# A minibinder against structural protein P5

The target was structural protein P5: MTAIQETRGIRNNNPGNIRHGDDWNGLAEKQPDASFCTFTEPRWGIRALAKTLLTYQRRRGIHTVRGIISRWAPPSENDTHSYIHHVAHFVGVDADETIRVEDHLFPLVSAIILHENGNNPYSNETILEAIRMARG

The starting binder was: QRPLTSYEQFEVAADRYHSALREGASAATIDRAFNEYQVAFAVNWRDYYLGRYIEDRRQGRPPSRFARRAARIARQ

This is the structural model for those sequences.
Amino acid sequence: MTAIQETRGIRNNNPGNIRHGDDWNGLAEKQPDASFCTFTEPRWGIRALAKTLLTYQRRRGIHTVRGIISRWAPPSENDTHSYIHHVAHFVGVDADETIRVEDHLFPLVSAIILHENGNNPYSNETILEAIRMARG
Amino acid sequence: QRPLTSYEQFEVAADRYHSALREGASAATIDRAFNEYQVAFAVNWRDYYLGRYIEDRRQGRPPSRFARRAARIARQ
């Protein structure tokens, strides 16, 4: 069985592929990737992903999977519609259903990690810890 | 009886996980269902994007980053 190669996001402890610009907790001293942040541990990169989703609702009033994913992964040649569908299906909601992000954060974060990387190498406990850290 | 497609397997796993949540199944049952669901998601994702990669090449379109990744996985 061929092992799945480690993606850029997993290598960077940044499975959401968060770009440089913000002063996130847990950023590594060295930043070897020109485009994407490198974190010292996965929990910091996952926390940043969760914080971003919470911020979409709190600061921008985004309350649907379609809205979240359209902001997270703006339209490219053929991906945003498929991304929205995959995430909404995974979370178990209609893409246009009004949700509270806080109530769905675990499956949202898990689905984004899965979609961005093609796998999720993190334990449920690691993701839940990062979510607790993001909440506060 | 033919094997389920990856999409059908993803739908079955989705149903099991969401039913376990609704019914208040044990933590162990929910955890197992969620892990199986994540695997089914990944398999369906790979198959979907490999299909997109093949079609994009046939149509002369540049494939998305997800399609390129799925194609790389398939070549390994």
């Amino acid at each position: 069985m061929t092992a799945i190669q480690e993606t850029r996001g997993i290598r960077n402890n940044n499975p959401g592929n968060i770009r440089h610009g913000d002063d996130w907790n847990g950023l590594a001293e060295k930043q070897p990737d020109a485009s994407f942040c490198t974190f010292t541990e996965p929990r910091w990169g996952i926390r940043a992903l969760a914080k971003t989703l919470l911020t979409y609702q709190r600061r921008r009033g985004i309350h649907t999977v379609r809205g979240i994913i359209s902001r997270w992964a703006p339209p490219s040649e053929n991906d945003t519609h498929s991304y929205i569908h995959h995430v909404a299906h995974f979370v178990g909601v209609d893409a246009d259903e009004t949700i509270r992000v806080e109530d769905h954060l675990f499956p949202l974060v898990s689905a984004i990690i899965l979609h961005e990387n093609g796998n999720n190498p993190y334990s449920n406990e690691t993701i839940l810890e990062a979510i607790r850290m993001a909440r506060g | 009886q033919r094997p389920l497609t990856s999409y059908e397997q993803f739908e079955v796993a989705a149903d099991r996980y969401h039913s376990a949540l609704r019914e208040g199944a044990s933590a162990a049952t929910i955890d197992r269902a969620f892990n199986e669901y994540q695997v089914a998601f990944a398999v369906n994702w790979r198959d979907y994007y490999l299909g997109r990669y093949i079609e994009d090449r046939r149509q002369g379109r540049p494939p998305s980053r997800f399609a390129r990744r799925a194609a790389r996985i398939a070549r390994q």

All structures and outcomes below were computed, and none has been confirmed by experiment.

## The middle of helix 2 and the start of helix 3

The first step, Phe41Leu in the binder's second helix, sharply decreased predicted affinity. The phenylalanine had nestled among the target's His86, Phe90, Leu114 and His115, and with leucine the binder could no longer be placed reliably. A smaller side chain probably could not fill that space. The starting sequence remained the working design.

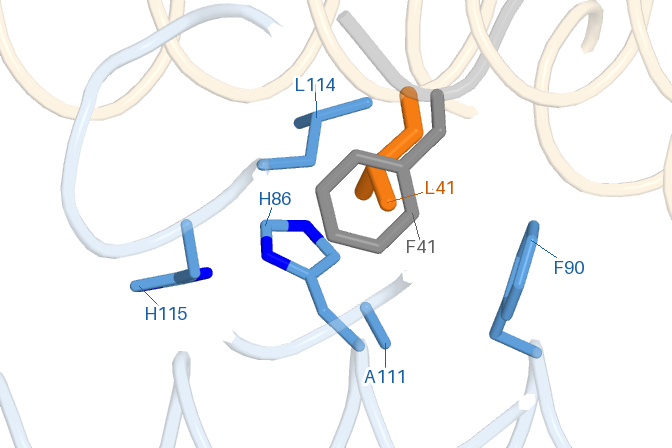
Binder swap Phe41Leu, with the old side chain gray, the new one orange, and target residues His86, Phe90, Ala111, Leu114 and His115 blue. These views use one predicted model apiece and draw its polar contacts as dashes; the description keeps to bonds found in a majority of the models.

Arg65Lys, in helix 3, gave a far poorer predicted binder and was dropped. Lysine preserved arginine's salt bridge to the target's Glu116, although the binder's His18 lost its contacts with target Phe90 and Gly92. The local contacts do not explain so large a cost, but positive charge alone seemed insufficient.

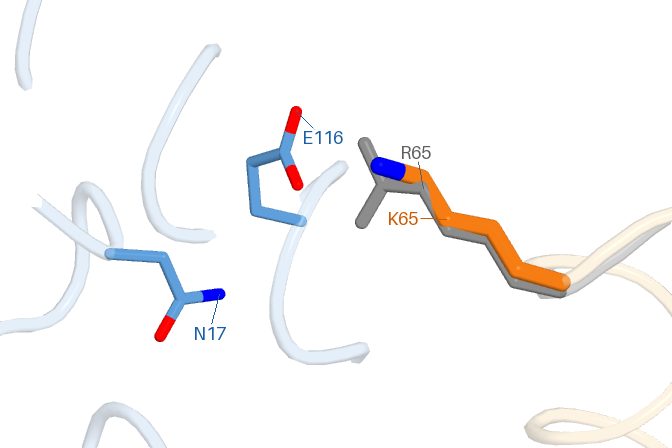
Binder swap Arg65Lys beside target Asn17 and Glu116.

Tyr48Leu in helix 2 and Phe66Arg in helix 3 were made together, and came out far behind in the prediction. Tyr48 had leaned on the target's Ser82 and His86, hydrogen bonding to the serine, whereas leucine hardly reached either. Phe66 had lain against target Asp79, Tyr83, His115 and Glu116. Arginine stayed against His115, bonded to its backbone and to Asn78, and paired with Glu116. Losing either ring could have been responsible, and neither swap was kept.

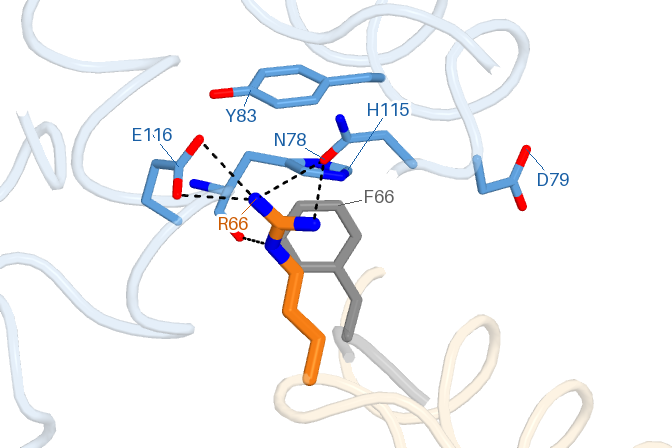
Binder swap Phe66Arg among target Asn78, Asp79, Tyr83, His115 and Glu116.

## Around the target's His86 and N-terminal loop

With Glu23Arg in helix 1 and Asn44His in helix 2, the design was predicted to bind more tightly. Position 23 made no lasting contact with the target in either form. Asn44 had only grazed the target's His86, while the longer histidine hydrogen bonded to it. Elsewhere, binder Tyr37 gained a hydrogen bond to target His89, and binder Tyr49 came off target His86. The new histidine is the more obvious explanation, but it was never tested apart from the charge reversal. Both swaps entered the working design.

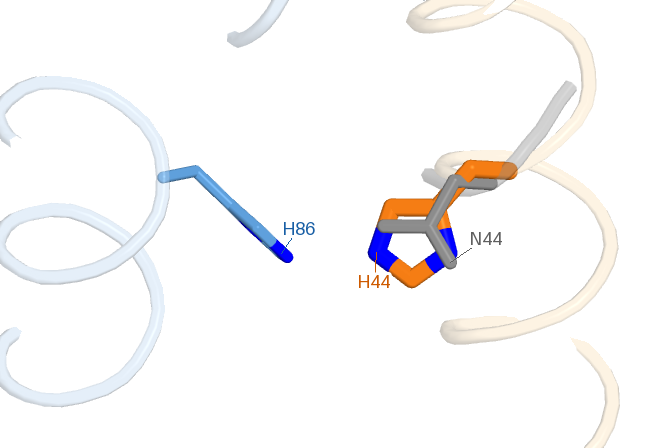
Binder swap Asn44His beside target His86.

Next came Arg72Tyr in helix 3, and predicted affinity increased. The arginine had found no consistent partner, whereas tyrosine rested against Ile4 in the target's N-terminal loop and hydrogen bonded to the backbone of neighbouring Gln5. A ring tipped with a hydroxyl plausibly suits a loop offering both a greasy side chain and an accessible backbone. Binder Gln76 also settled against Ile4, and binder His18 gained a bond to the backbone of target His89. Tyr72 was carried forward.

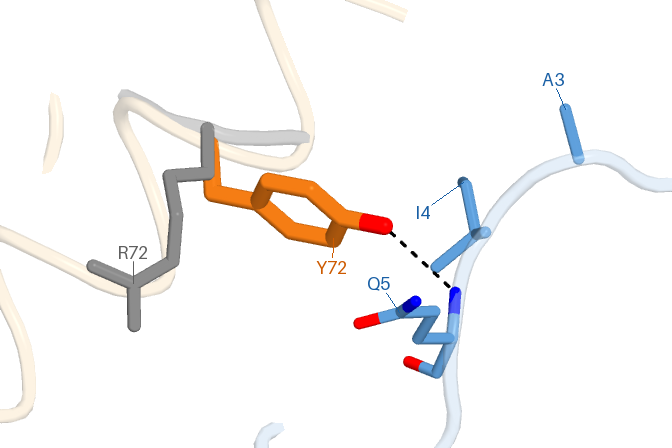
Binder swap Arg72Tyr with target Ala3, Ile4 and Gln5.

## Beside the target's Gly118 and Gly92

Ala42Tyr, in helix 2, was predicted to bind far more weakly and was set aside. Alanine had just brushed the target's Gly118, and tyrosine pressed against it. Binder Gln38 gained contact with target Asn120, but binder Glu11, His18 and Tyr37 all lost hydrogen bonds to target His89. A bulky ring so near the target's backbone may have disturbed the seating of the helix.

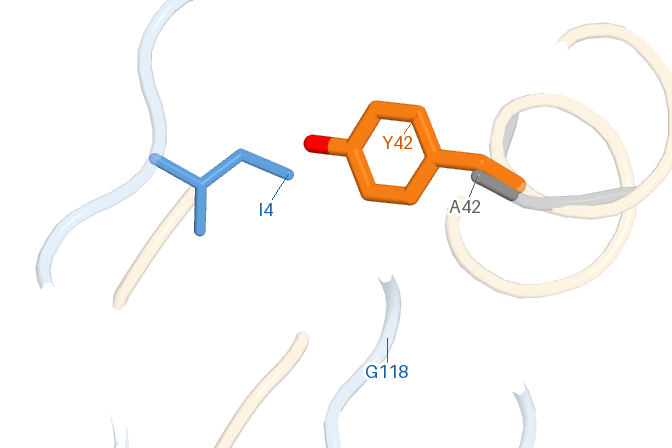
Binder swap Ala42Tyr with target Ile4 and Gly118.

In helix 1, His18Ile came out far behind in the prediction. Histidine had hydrogen bonded to the backbone of the target's His89 and Phe90, near the end of a helix, while touching Gly92. Isoleucine kept only the glycine contact, and the binder shifted, giving up other bonds to His89 and forming new ones elsewhere. The free carbonyls at a helix end probably call for a donor, which isoleucine's side chain lacks. His18 stayed.

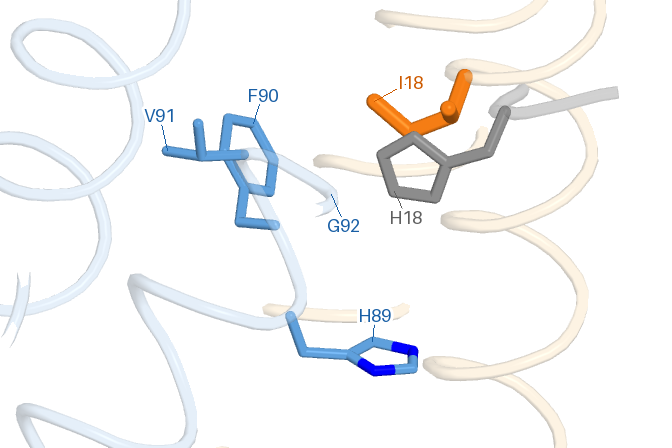
Binder swap His18Ile near target His89, Phe90, Val91 and Gly92.

His18Asn, at the same site, also greatly decreased predicted affinity and was discarded. Asparagine can donate hydrogen bonds, yet it made none of histidine's and merely skimmed the target's Val91 and Gly92. Together, the two swaps suggest that this position needs reach as well as polarity.

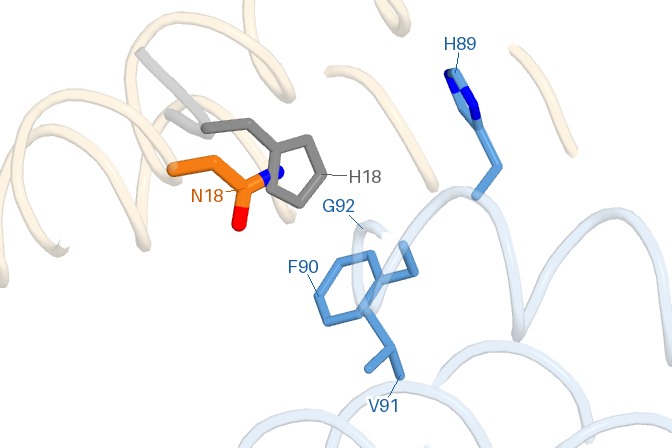
Binder swap His18Asn near target His89, Phe90, Val91 and Gly92.

## Around the target's His115 and Glu116

Arg65His, in helix 3, made a much poorer predicted binder. In the working design, Arg65 now hydrogen bonded to the target's Asn78 as well as pairing with Glu116. Histidine, shorter and mostly uncharged, did neither and scarcely met the glutamate, which likely accounts for the loss. The arginine was retained.

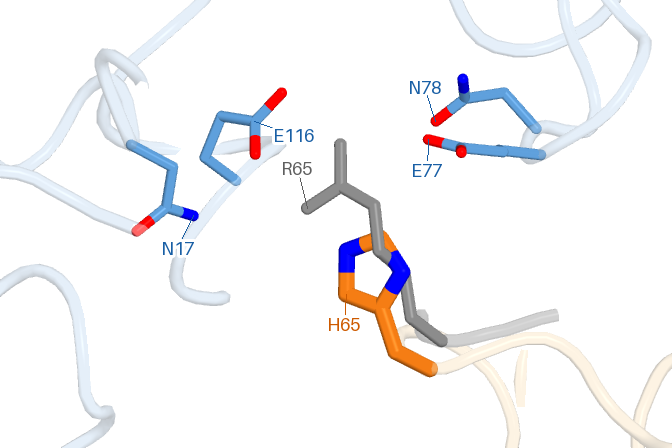
Binder swap Arg65His with target Asn17, Glu77, Asn78 and Glu116.

After Trp45Ser in helix 2, predicted affinity decreased steeply. Tryptophan had covered the target's His115 and Gly118 and hydrogen bonded to the His115 backbone. Serine made no stable contact, and binder Phe41 also lost touch with His115. The indole apparently supplied a broad surface and a well-placed donor at once, and new bonds from binder Arg69 to the target's backbone did not compensate. Trp45 stayed.

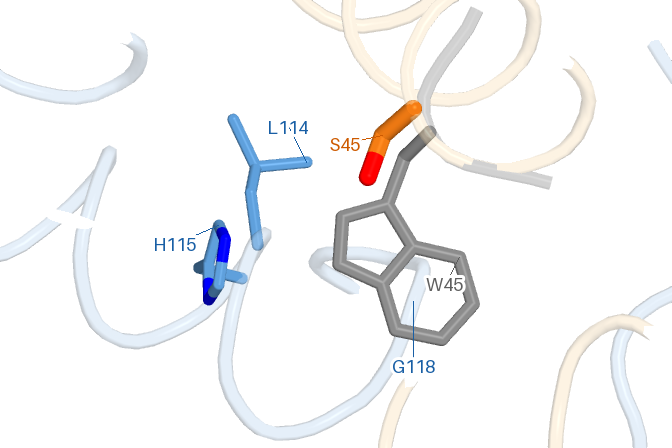
Binder swap Trp45Ser with target Leu114, His115 and Gly118.

Arg65Lys was then repeated on the updated working design and came out behind in the prediction, though less severely than before. Lysine again held the salt bridge to target Glu116 but missed Asn78, and bonds to target His89 were lost elsewhere. Arginine was kept. Its advantage over both lysine and histidine may lie in combining length, charge and a broad hydrogen-bonding tip.

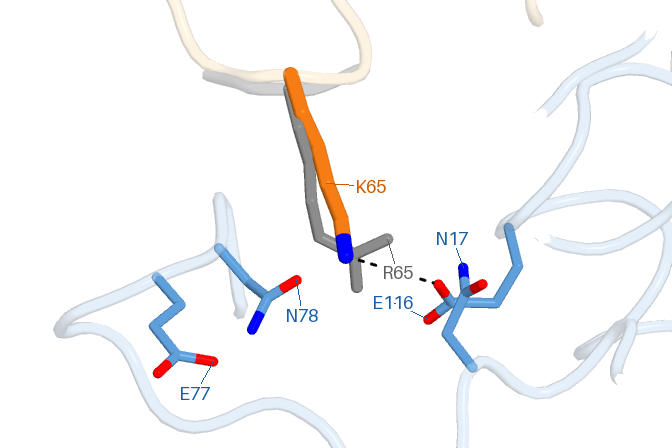
Binder swap Arg65Lys with target Asn17, Glu77, Asn78 and Glu116.

Phe66Arg, this time alone, was predicted to bind much more weakly and was not adopted. Like phenylalanine, arginine lay against the target's Tyr83 and His115. It also formed a salt bridge with Glu116 and hydrogen bonds to Asn78 and the His115 backbone, while other binder residues loosened around target His89. Those polar gains perhaps could not repay the cost of partly burying a charge where a ring had been. This swap could therefore account for the earlier paired result, leaving the effect of Tyr48Leu unknown.

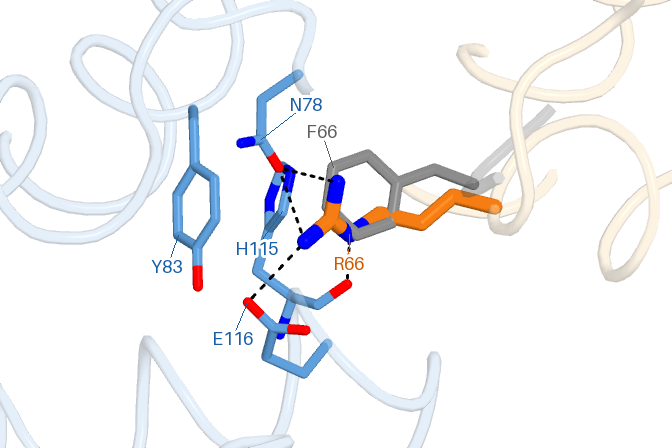
Binder swap Phe66Arg among target Asn78, Tyr83, His115 and Glu116.

## Along the target helix from Asp79 to Phe90

Tyr37Leu, in helix 2, gave a better predicted binder and joined the working design. Tyrosine had rested on the target's His89 and Phe90 and hydrogen bonded to both, while leucine simply sat against Phe90. Binder Phe10 now reached Phe90 too, and binder His18 traded its backbone bond at target His89 for bonds at Val91 and Gly92. The smaller side chain may have let helix 1 settle more favourably. Bonds to His89 were lost here despite the improvement, so their loss in earlier steps need not explain those setbacks.

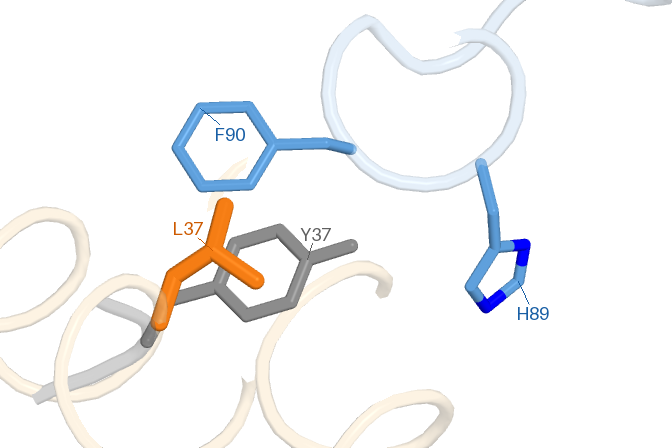
Binder swap Tyr37Leu beside target His89 and Phe90.

Combining Ala14Gln in helix 1 with Phe41Gln in helix 2 decreased predicted affinity by a wide margin. Gln14 hydrogen bonded to the backbone of target His89, a residue alanine had hardly reached. Gln41 kept phenylalanine's contacts with target Phe90 and Leu114 but lost His86 and His115. Given the earlier leucine result, the missing ring is the likelier cause, although this step cannot separate the swaps. Both were dropped.

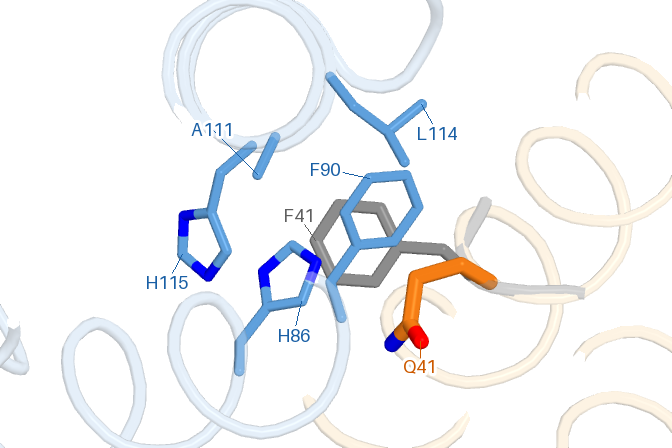
Binder swap Phe41Gln among target His86, Phe90, Ala111, Leu114 and His115.

Arg52Trp, further along helix 2, left predicted affinity about unchanged. Arginine's salt bridge to the target's Asp79 gave way to a glancing contact, suggesting that this charge pair contributed little. The working design kept Arg52.

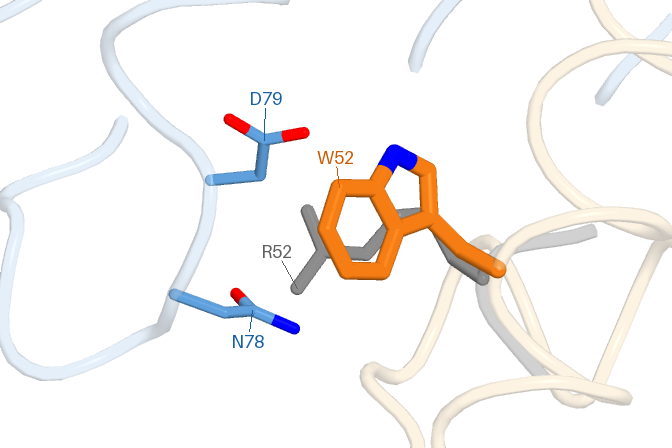
Binder swap Arg52Trp beside target Asn78 and Asp79.

Tyr7His, in helix 1, came out roughly level in the prediction. Tyrosine had lain against the target's His85 and hydrogen bonded to it, whereas histidine had no regular partner. That contact appeared dispensable, but with nothing gained, Tyr7 stayed.

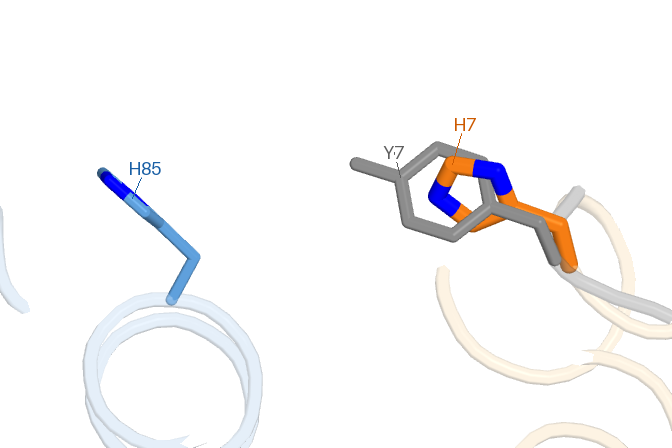
Binder swap Tyr7His beside target His85.

## The whole interface

The best design carried Glu23Arg, Tyr37Leu, Asn44His and Arg72Tyr. Its interface was modelled with confidence, and it was predicted to bind far more tightly than the starting binder.

Its sequence was: QRPLTSYEQFEVAADRYHSALRRGASAATIDRAFNELQVAFAVHWRDYYLGRYIEDRRQGRPPSRFARRAAYIARQ

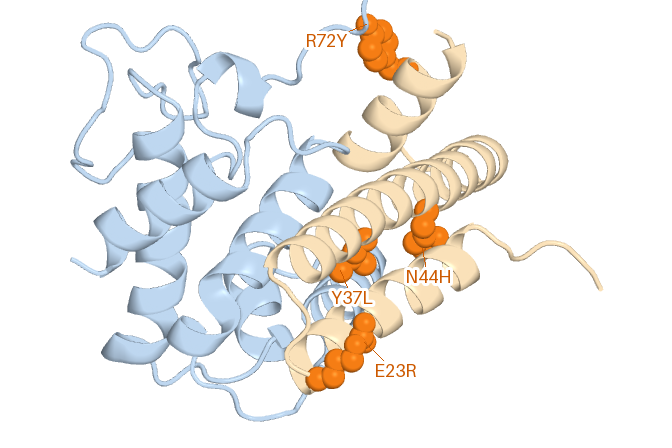
The final complex, with the target pale blue, the binder pale orange, and side chains that differ from the start as orange spheres.

The predictions favoured a binder built around Phe41, Trp45 and Phe66, whose rings gathered about the target's His115, with Phe41 also reaching target His86, Phe90 and Leu114. On either side they favoured particular polar residues: histidine at binder position 18 for the backbone at the target's helix end, and arginine at 65 for target Glu116. Leucine at 37 suited target Phe90, and tyrosine at 72 engaged the target's N-terminal loop. Histidine at 44, facing target His86, was favoured in company with arginine at 23. Binder positions 7 and 52 each tolerated the one swap tried.

The predictions argued against shrinking binder residues 41 or 45, putting arginine at 66, adding a bulky ring at 42, or replacing His18 or Arg65 even with chemically similar residues. Above all, they appeared to favour side chains that fitted their site over those that merely added hydrogen bonds or salt bridges.